# Mutations in a minibinder against a YhgA-like domain protein

The target was the putative transposase YhgA-like domain-containing protein from Faecalitalea cylindroides.

Target sequence: MNANLYAGKDIIQPDDLVPVDRRYDHYTRDVIMKWTTDKQEMYLAIENQLVEDLTMPYRNAMYDMKSYESQIRRLKRNHRETRDLEDPLETISRIKKEDRLIPCITFVIYYGQEEWKHHKSLKDMFGYKQINDANMLESRMNLVQICKDDPRRYRNRDI

Starting binder: MSKEERKILIVQGLIAVLLYLAVMEKRENGEVDPSINTVYFSYKEAQQIIDVAKEIYDDWEARQ

All structures and changes in binding described here were computed, and none was measured.

## Trial 1

Ile36Thr and Val52Leu together increased predicted affinity over the starting design. In a binder loop, Thr36 settled against target Lys120, which isoleucine had only grazed. In the second helix, the longer Leu52 retained target Lys9 and also reached Leu5. Either contact may have helped, and both mutations were carried forward.

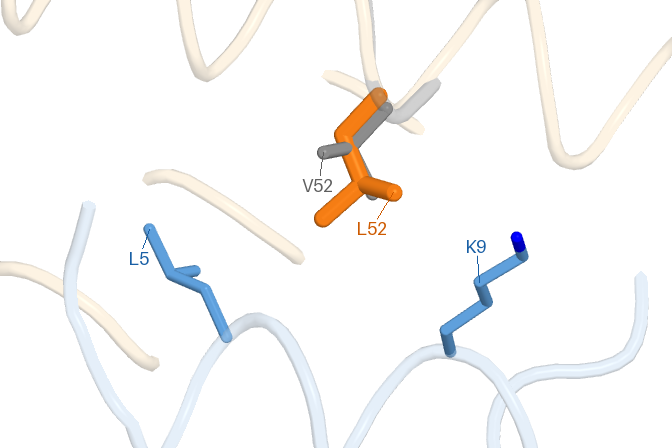
Val52Leu beside target Leu5 and Lys9, with the old side chain gray, the new one orange and target residues blue. The close-ups each come from a single predicted structure, whose polar contacts are dashed; the text counts only contacts that most of the models share.

## Trial 2

With Lys7Arg, Ile10Met and Leu14Val in the first helix, the binder ranked higher than the best design so far. Position 7 made no lasting contact before or after. The flexible Met10 extended from target Pro14 to Pro19, while the smaller Val14 exchanged target Pro14 and Leu17 for Ile12. Binder Ile56 and Tyr57 also gained contacts with this patch, suggesting a closer hydrophobic fit. All three mutations were kept.

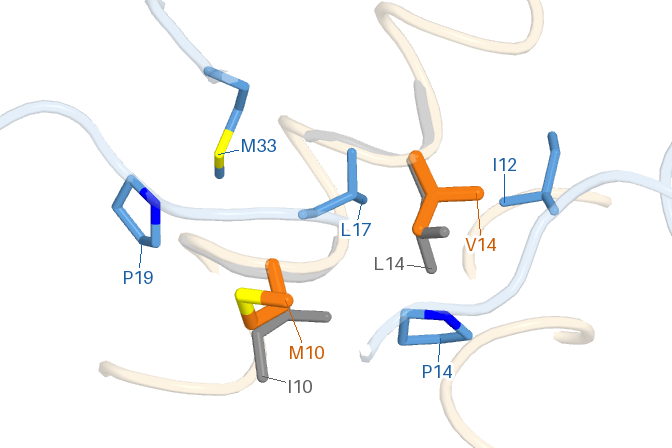
Ile10Met and Leu14Val with target Ile12, Pro14, Leu17 and Pro19.

## Trial 3

Gln12His, Val17Phe and Phe41Ile made the binder far less likely to bind, by the model, and were discarded. His12 still lay against target Val31, and Ile41 preserved the strand's backbone hydrogen bonds. Phe17 added target Met42, but neighbouring binder Leu18 and Tyr20 lost target Ile12 and Trp35, respectively. The ring may have crowded this hydrophobic site, although its effect was not isolated.

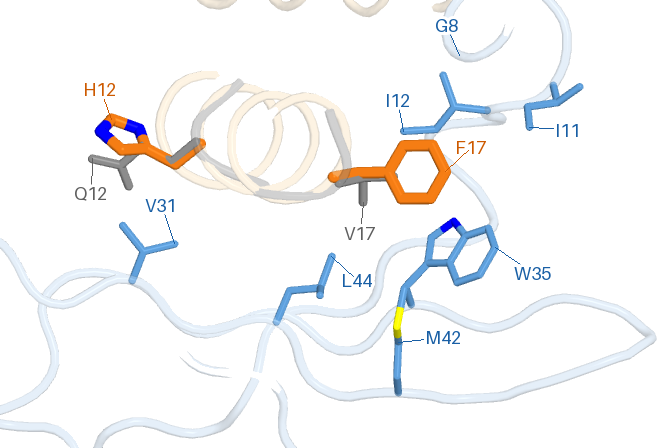
Val17Phe and Gln12His with target Ile12, Val31, Trp35, Met42 and Leu44.

## Trial 4

Predicted affinity decreased with Ile15Val and Ile56Thr, so neither was kept. Position 15 remained at the margin of target Ile46. Ile56 had covered target Lys9, Ile12 and Pro14, whereas the smaller, polar threonine reached only Lys9. Binder Trp60 also lost its hydrogen bond to target Asp15. Weaker packing along the second helix was a plausible cause.

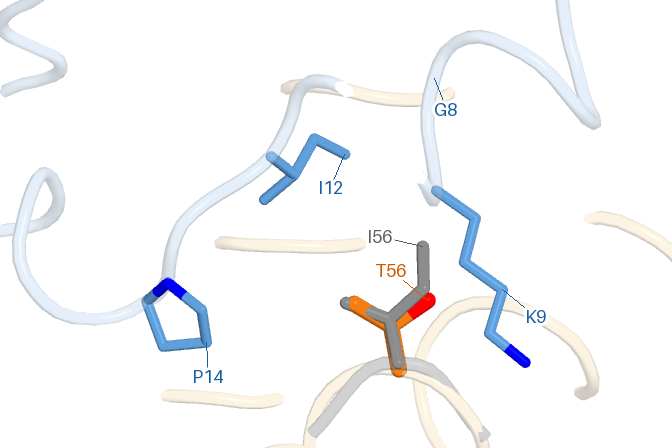
Ile56Thr with target Lys9, Ile12 and Pro14.

## Trial 5

The design carrying Glu31Gln and Asn37Ile ranked lower and was set aside. Neither residue at loop position 31 engaged the target consistently. On the binder's strand, Ile37 still rested on target Arg140 but could not replace the asparagine's hydrogen bond to target Asn142, which may have mattered.

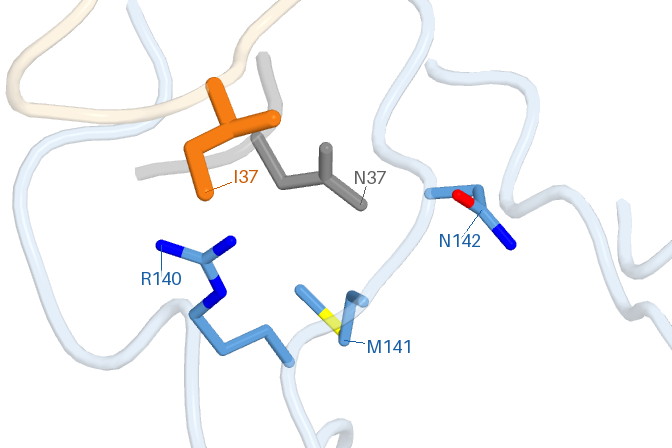
Asn37Ile beside target Arg140, Met141 and Asn142.

## Trial 6

Met10Ile, Phe41Pro and Glu55Lys sharply decreased predicted affinity and were dropped. Ile10 lost target Pro19 and only brushed Pro14. Pro41, lacking a backbone NH, gave up the hydrogen bond to target Gln145, though the one to Cys147 survived. Lys55 replaced a salt bridge to target Lys9 with a nearby like charge. Any of these changes could have contributed.

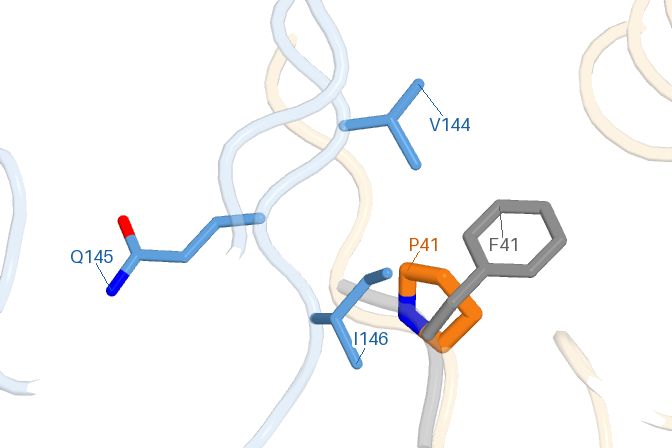
Phe41Pro beside target Val144, Gln145 and Ile146.

## Trial 7

Leu19Ile, Ser42Tyr and Trp60Phe left the ranking essentially unchanged and were not adopted. Like leucine, Ile19 packed against target Phe107 and Ile109. Tyr42 reached target Asp149, while Phe60 stayed on target Pro14 and Asp15 without tryptophan's hydrogen bond. The mutations were either tolerated individually or offset one another.

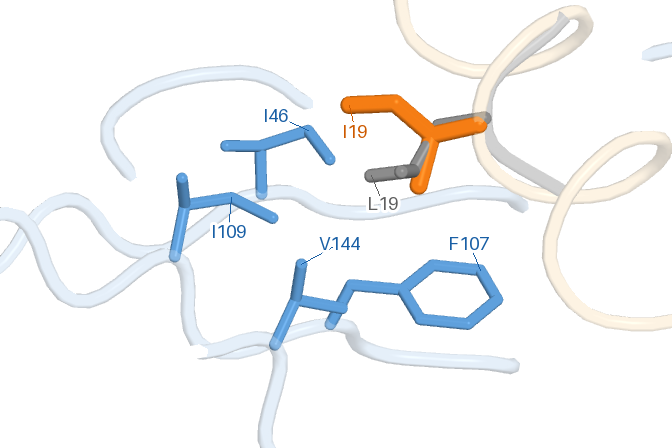
Leu19Ile with target Ile46, Phe107, Ile109 and Val144.

## Trial 8

By the model, the binder was less likely to bind with Leu9His, Glu55Arg and Ile56Met, and none was retained. His9 added target Met33 to its contact with Pro19. However, Arg55 forfeited the salt bridge to target Lys9, and Met56 held target Ile12 while releasing Lys9 and Pro14. Losses along the second helix probably outweighed the gain.

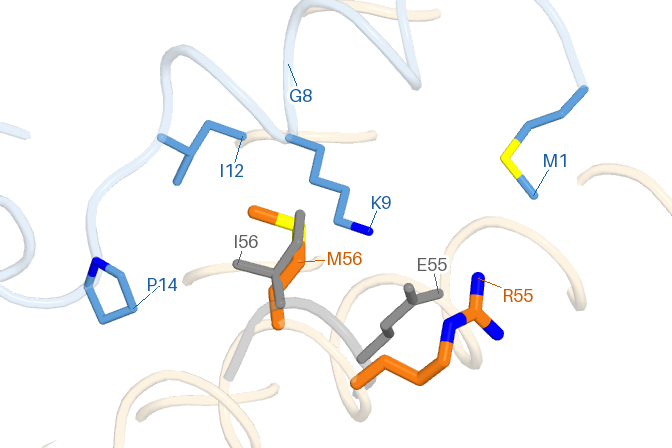
Ile56Met and Glu55Arg with target Lys9, Ile12 and Pro14.

## Trial 9

Tyr20Leu, Val23Phe and Phe41Gln gave about the same predicted affinity, and the best design so far stood. Tyr20 had spanned target Trp35, Met42, Leu44, Ile105 and Phe107; leucine kept only Phe107. The larger Phe23 stayed on target Phe107 and added Asn142, perhaps compensating. Gln41 preserved both the packing on target Val144 and the backbone pairing, so an aromatic ring appeared dispensable there.

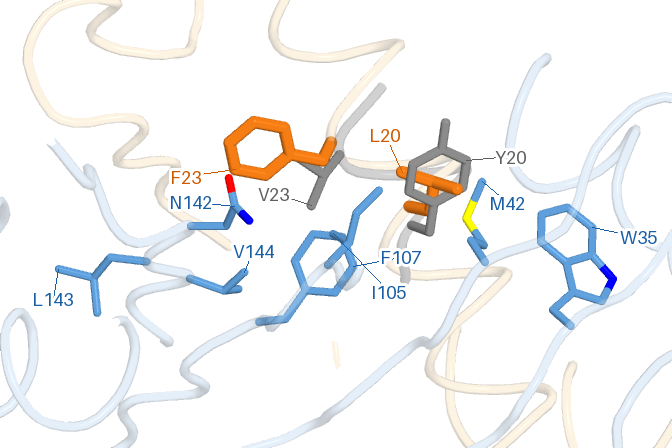
Tyr20Leu and Val23Phe with target Trp35, Met42, Ile105, Phe107 and Asn142.

## Trial 10

Met10Gly and Tyr57Lys lowered the ranking and were discarded. Glycine had no side chain to cover target Pro14 and Pro19, and Lys57 abandoned tyrosine's contact with Pro14. Binder Val14 and Ile56 also slipped off target Ile12, suggesting that the surrounding hydrophobic cluster had loosened.

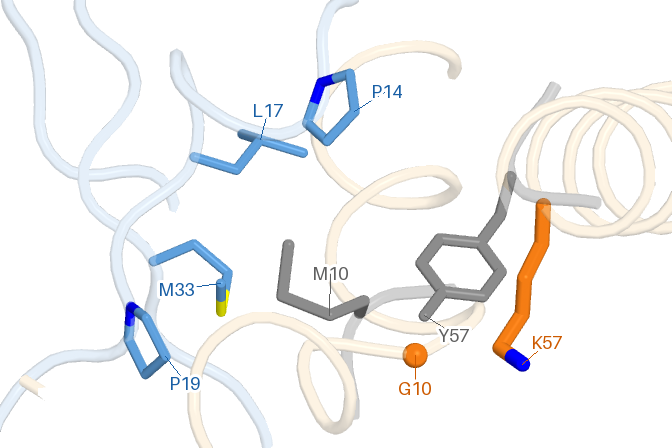
Met10Gly and Tyr57Lys with target Pro14, Leu17, Pro19 and Met33.

## Trial 11

Leu18Tyr, Thr36Asp and Ser42Trp decreased predicted affinity and were not carried forward. Tyr18 added target Tyr6, Asp36 formed a salt bridge with target Lys120, and Trp42 lay along target Asp149 to Pro151, hydrogen-bonding to the Lys148 backbone. These gains did not explain the outcome. Losses elsewhere, including the backbone hydrogen bond from binder Pro34 to target Arg140, may have counted for more.

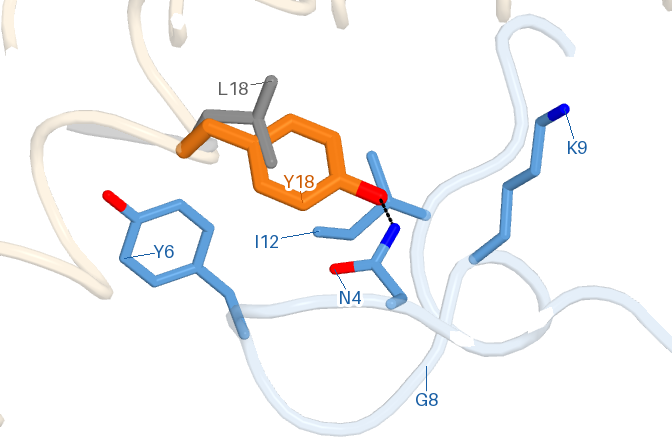
Leu18Tyr with target Asn4, Tyr6, Lys9 and Ile12.

## Trial 12

The binder ranked far lower with Phe41Asp and Ser42Val, and both were dropped. Its pose shifted, leaving neither residue in stable contact. Position 41 lost target Val144 and the backbone pairing with Gln145 and Cys147, and the first helix also shed contacts. Since glutamine had been accommodated, aspartate's charge and poor strand propensity were likelier causes than polarity alone, though Val42 could have contributed.

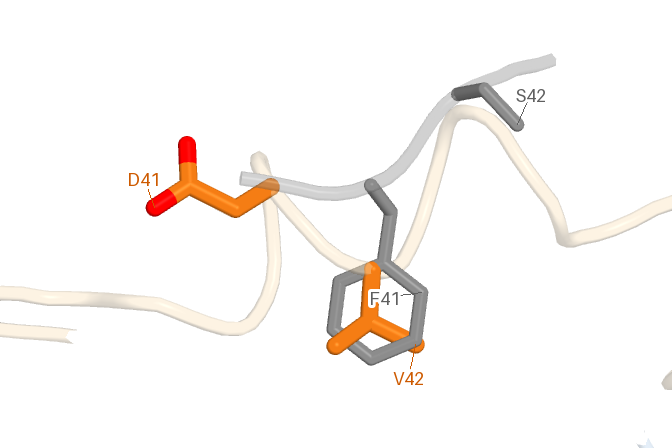
Phe41Asp and Ser42Val, with the old binder laid onto the new pose and no target residue close enough to be drawn.

## Trial 13

Predicted affinity held roughly steady with Val32His, Pro34Glu and Tyr40Phe, which were not adopted. His32 only skimmed target Arg155, and Glu34 maintained the backbone hydrogen bond to target Arg140. Without its hydroxyl, Phe40 lost the hydrogen bond to target Glu115, but it stayed on Gln145 and Cys147 and gained Tyr154. Ring packing may have been sufficient here.

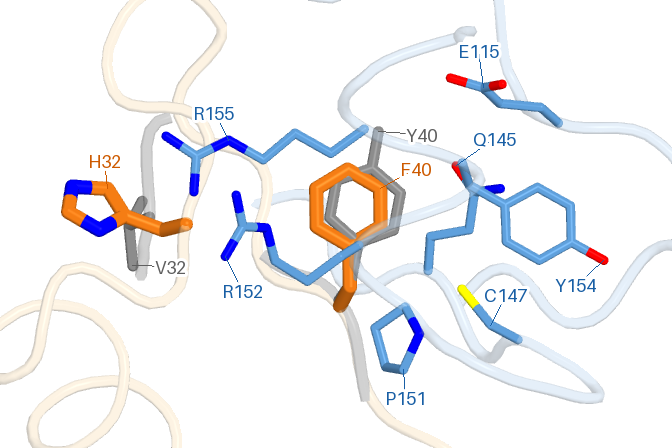
Tyr40Phe and Val32His with target Glu115, Gln145, Cys147, Tyr154 and Arg155.

## Trial 14

Met10Ile, Val14Leu and Val17Ala made binding less likely, by the model, and were set aside. Restoring the starting residues at 10 and 14 gave up their contacts with target Pro19 and Ile12, while regaining Leu17. Ala17 no longer reached target Leu44. Binder Ile56 and Tyr57 also left target Pro14, consistent with the helices packing cooperatively on this patch.

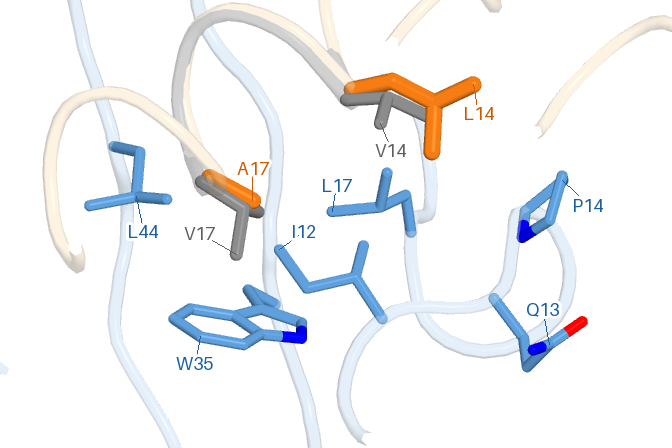
Val17Ala and Val14Leu with target Ile12, Pro14, Leu17, Trp35 and Leu44.

## Trial 15

Gln12Leu, Asn37Tyr and Tyr57Phe produced a lower-ranking design, which was not kept. Leu12 preserved the contact with target Val31. Tyr37, like isoleucine earlier, stayed on target Arg140 but lost the hydrogen bond to Asn142. Phe57 disengaged from target Pro14 despite retaining a ring. Either loss might have accounted for the decline.

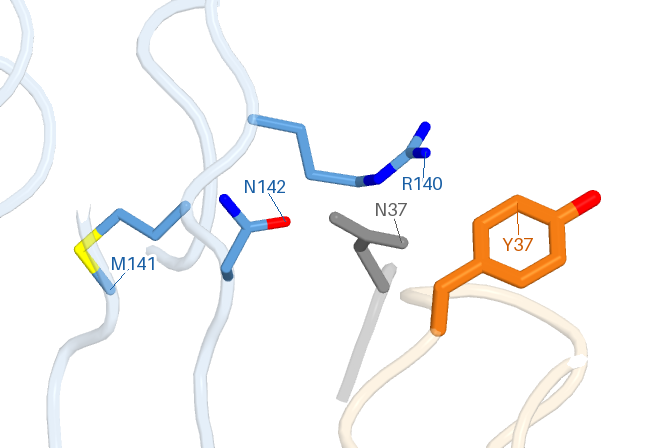
Asn37Tyr beside target Arg140, Met141 and Asn142.

## Trial 16

With Arg27Glu and Glu31Asn, predicted affinity decreased, and neither mutation was retained. Arg27 had lain at the edge of target Asn142, and glutamate made no persistent contact. Asn31 gained packing and a hydrogen bond with target Arg155. The contacts offered no clear explanation.

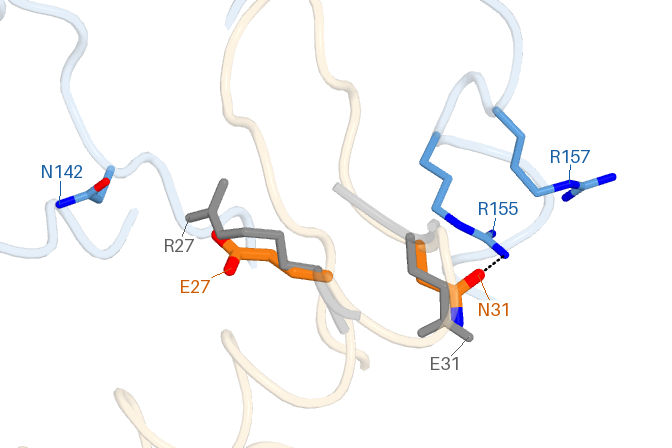
Glu31Asn and Arg27Glu with target Asn142, Arg155 and Arg157.

## Trial 17

Ala16Ile and Glu55Lys ranked below the best design so far and were discarded. Ile16 added target Val31 to Leu44 and Ile46, but adjacent binder Val17 lost Leu44, possibly through crowding. Lys55 again removed the salt bridge to target Lys9, and binder Leu52 lost that lysine too. Every design with a positive charge at 55 ranked lower, though always alongside other mutations.

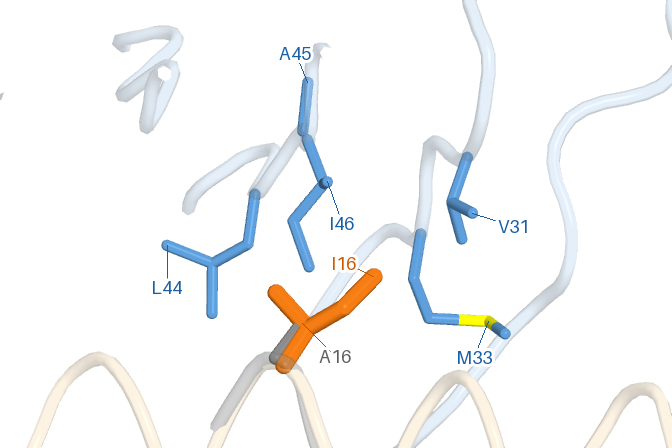
Ala16Ile with target Val31, Met33, Leu44 and Ile46.

## Final design and what the predictions favor

The best design overall came from trial 2 and carried Lys7Arg, Ile10Met, Leu14Val, Ile36Thr and Val52Leu. It ranked far higher than the starting design, with a confidently predicted interface.

Final binder: MSKEERRILMVQGVIAVLLYLAVMEKRENGEVDPSTNTVYFSYKEAQQIIDLAKEIYDDWEARQ

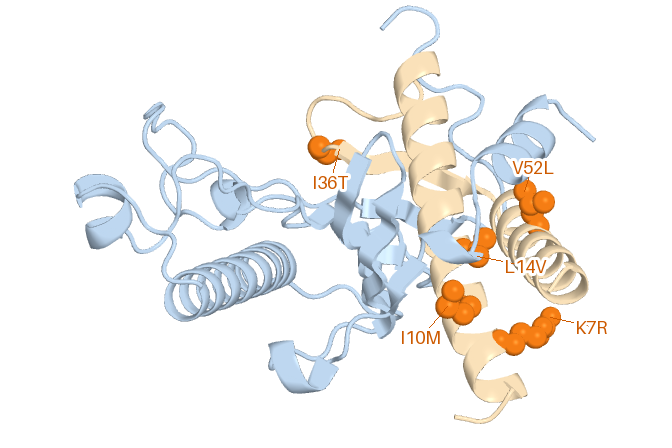
The whole final complex, with the target pale blue, the binder pale orange and side chains that differ from the start as orange spheres.

Because mutations were tested in groups, preferences at single positions remained inferences. The predictions favored a fitted hydrophobic cluster over target Ile12, Pro14 and Pro19, built from a long Met10, a compact Val14, Ile56 and Tyr57. Nearby, they favored Leu52 against target Leu5 and Lys9, and an acidic residue at 55 to pair with Lys9.

On the target's hydrophobic sheet, from Trp35 and Leu44 to Phe107 and Ile109, binder positions 16, 17, 19, 20 and 23 supplied nonpolar packing. Small Ala16 and medium-sized Val17 were preferred, while Tyr20 could shrink in a design that also enlarged position 23. The binder's strand anchored the other side through backbone hydrogen bonds from positions 39, 41 and 43 to target Leu143, Gln145 and Cys147, supported by a hydrogen-bonding Asn37 and an aromatic ring at 40.

The predictions argued against proline or aspartate at 41, positive charge at 55, bulky hydrophobic residues at 37, a ring at 17, and reduced packing at 10, 56 or 57. Extra peripheral contacts did not by themselves ensure higher predicted affinity.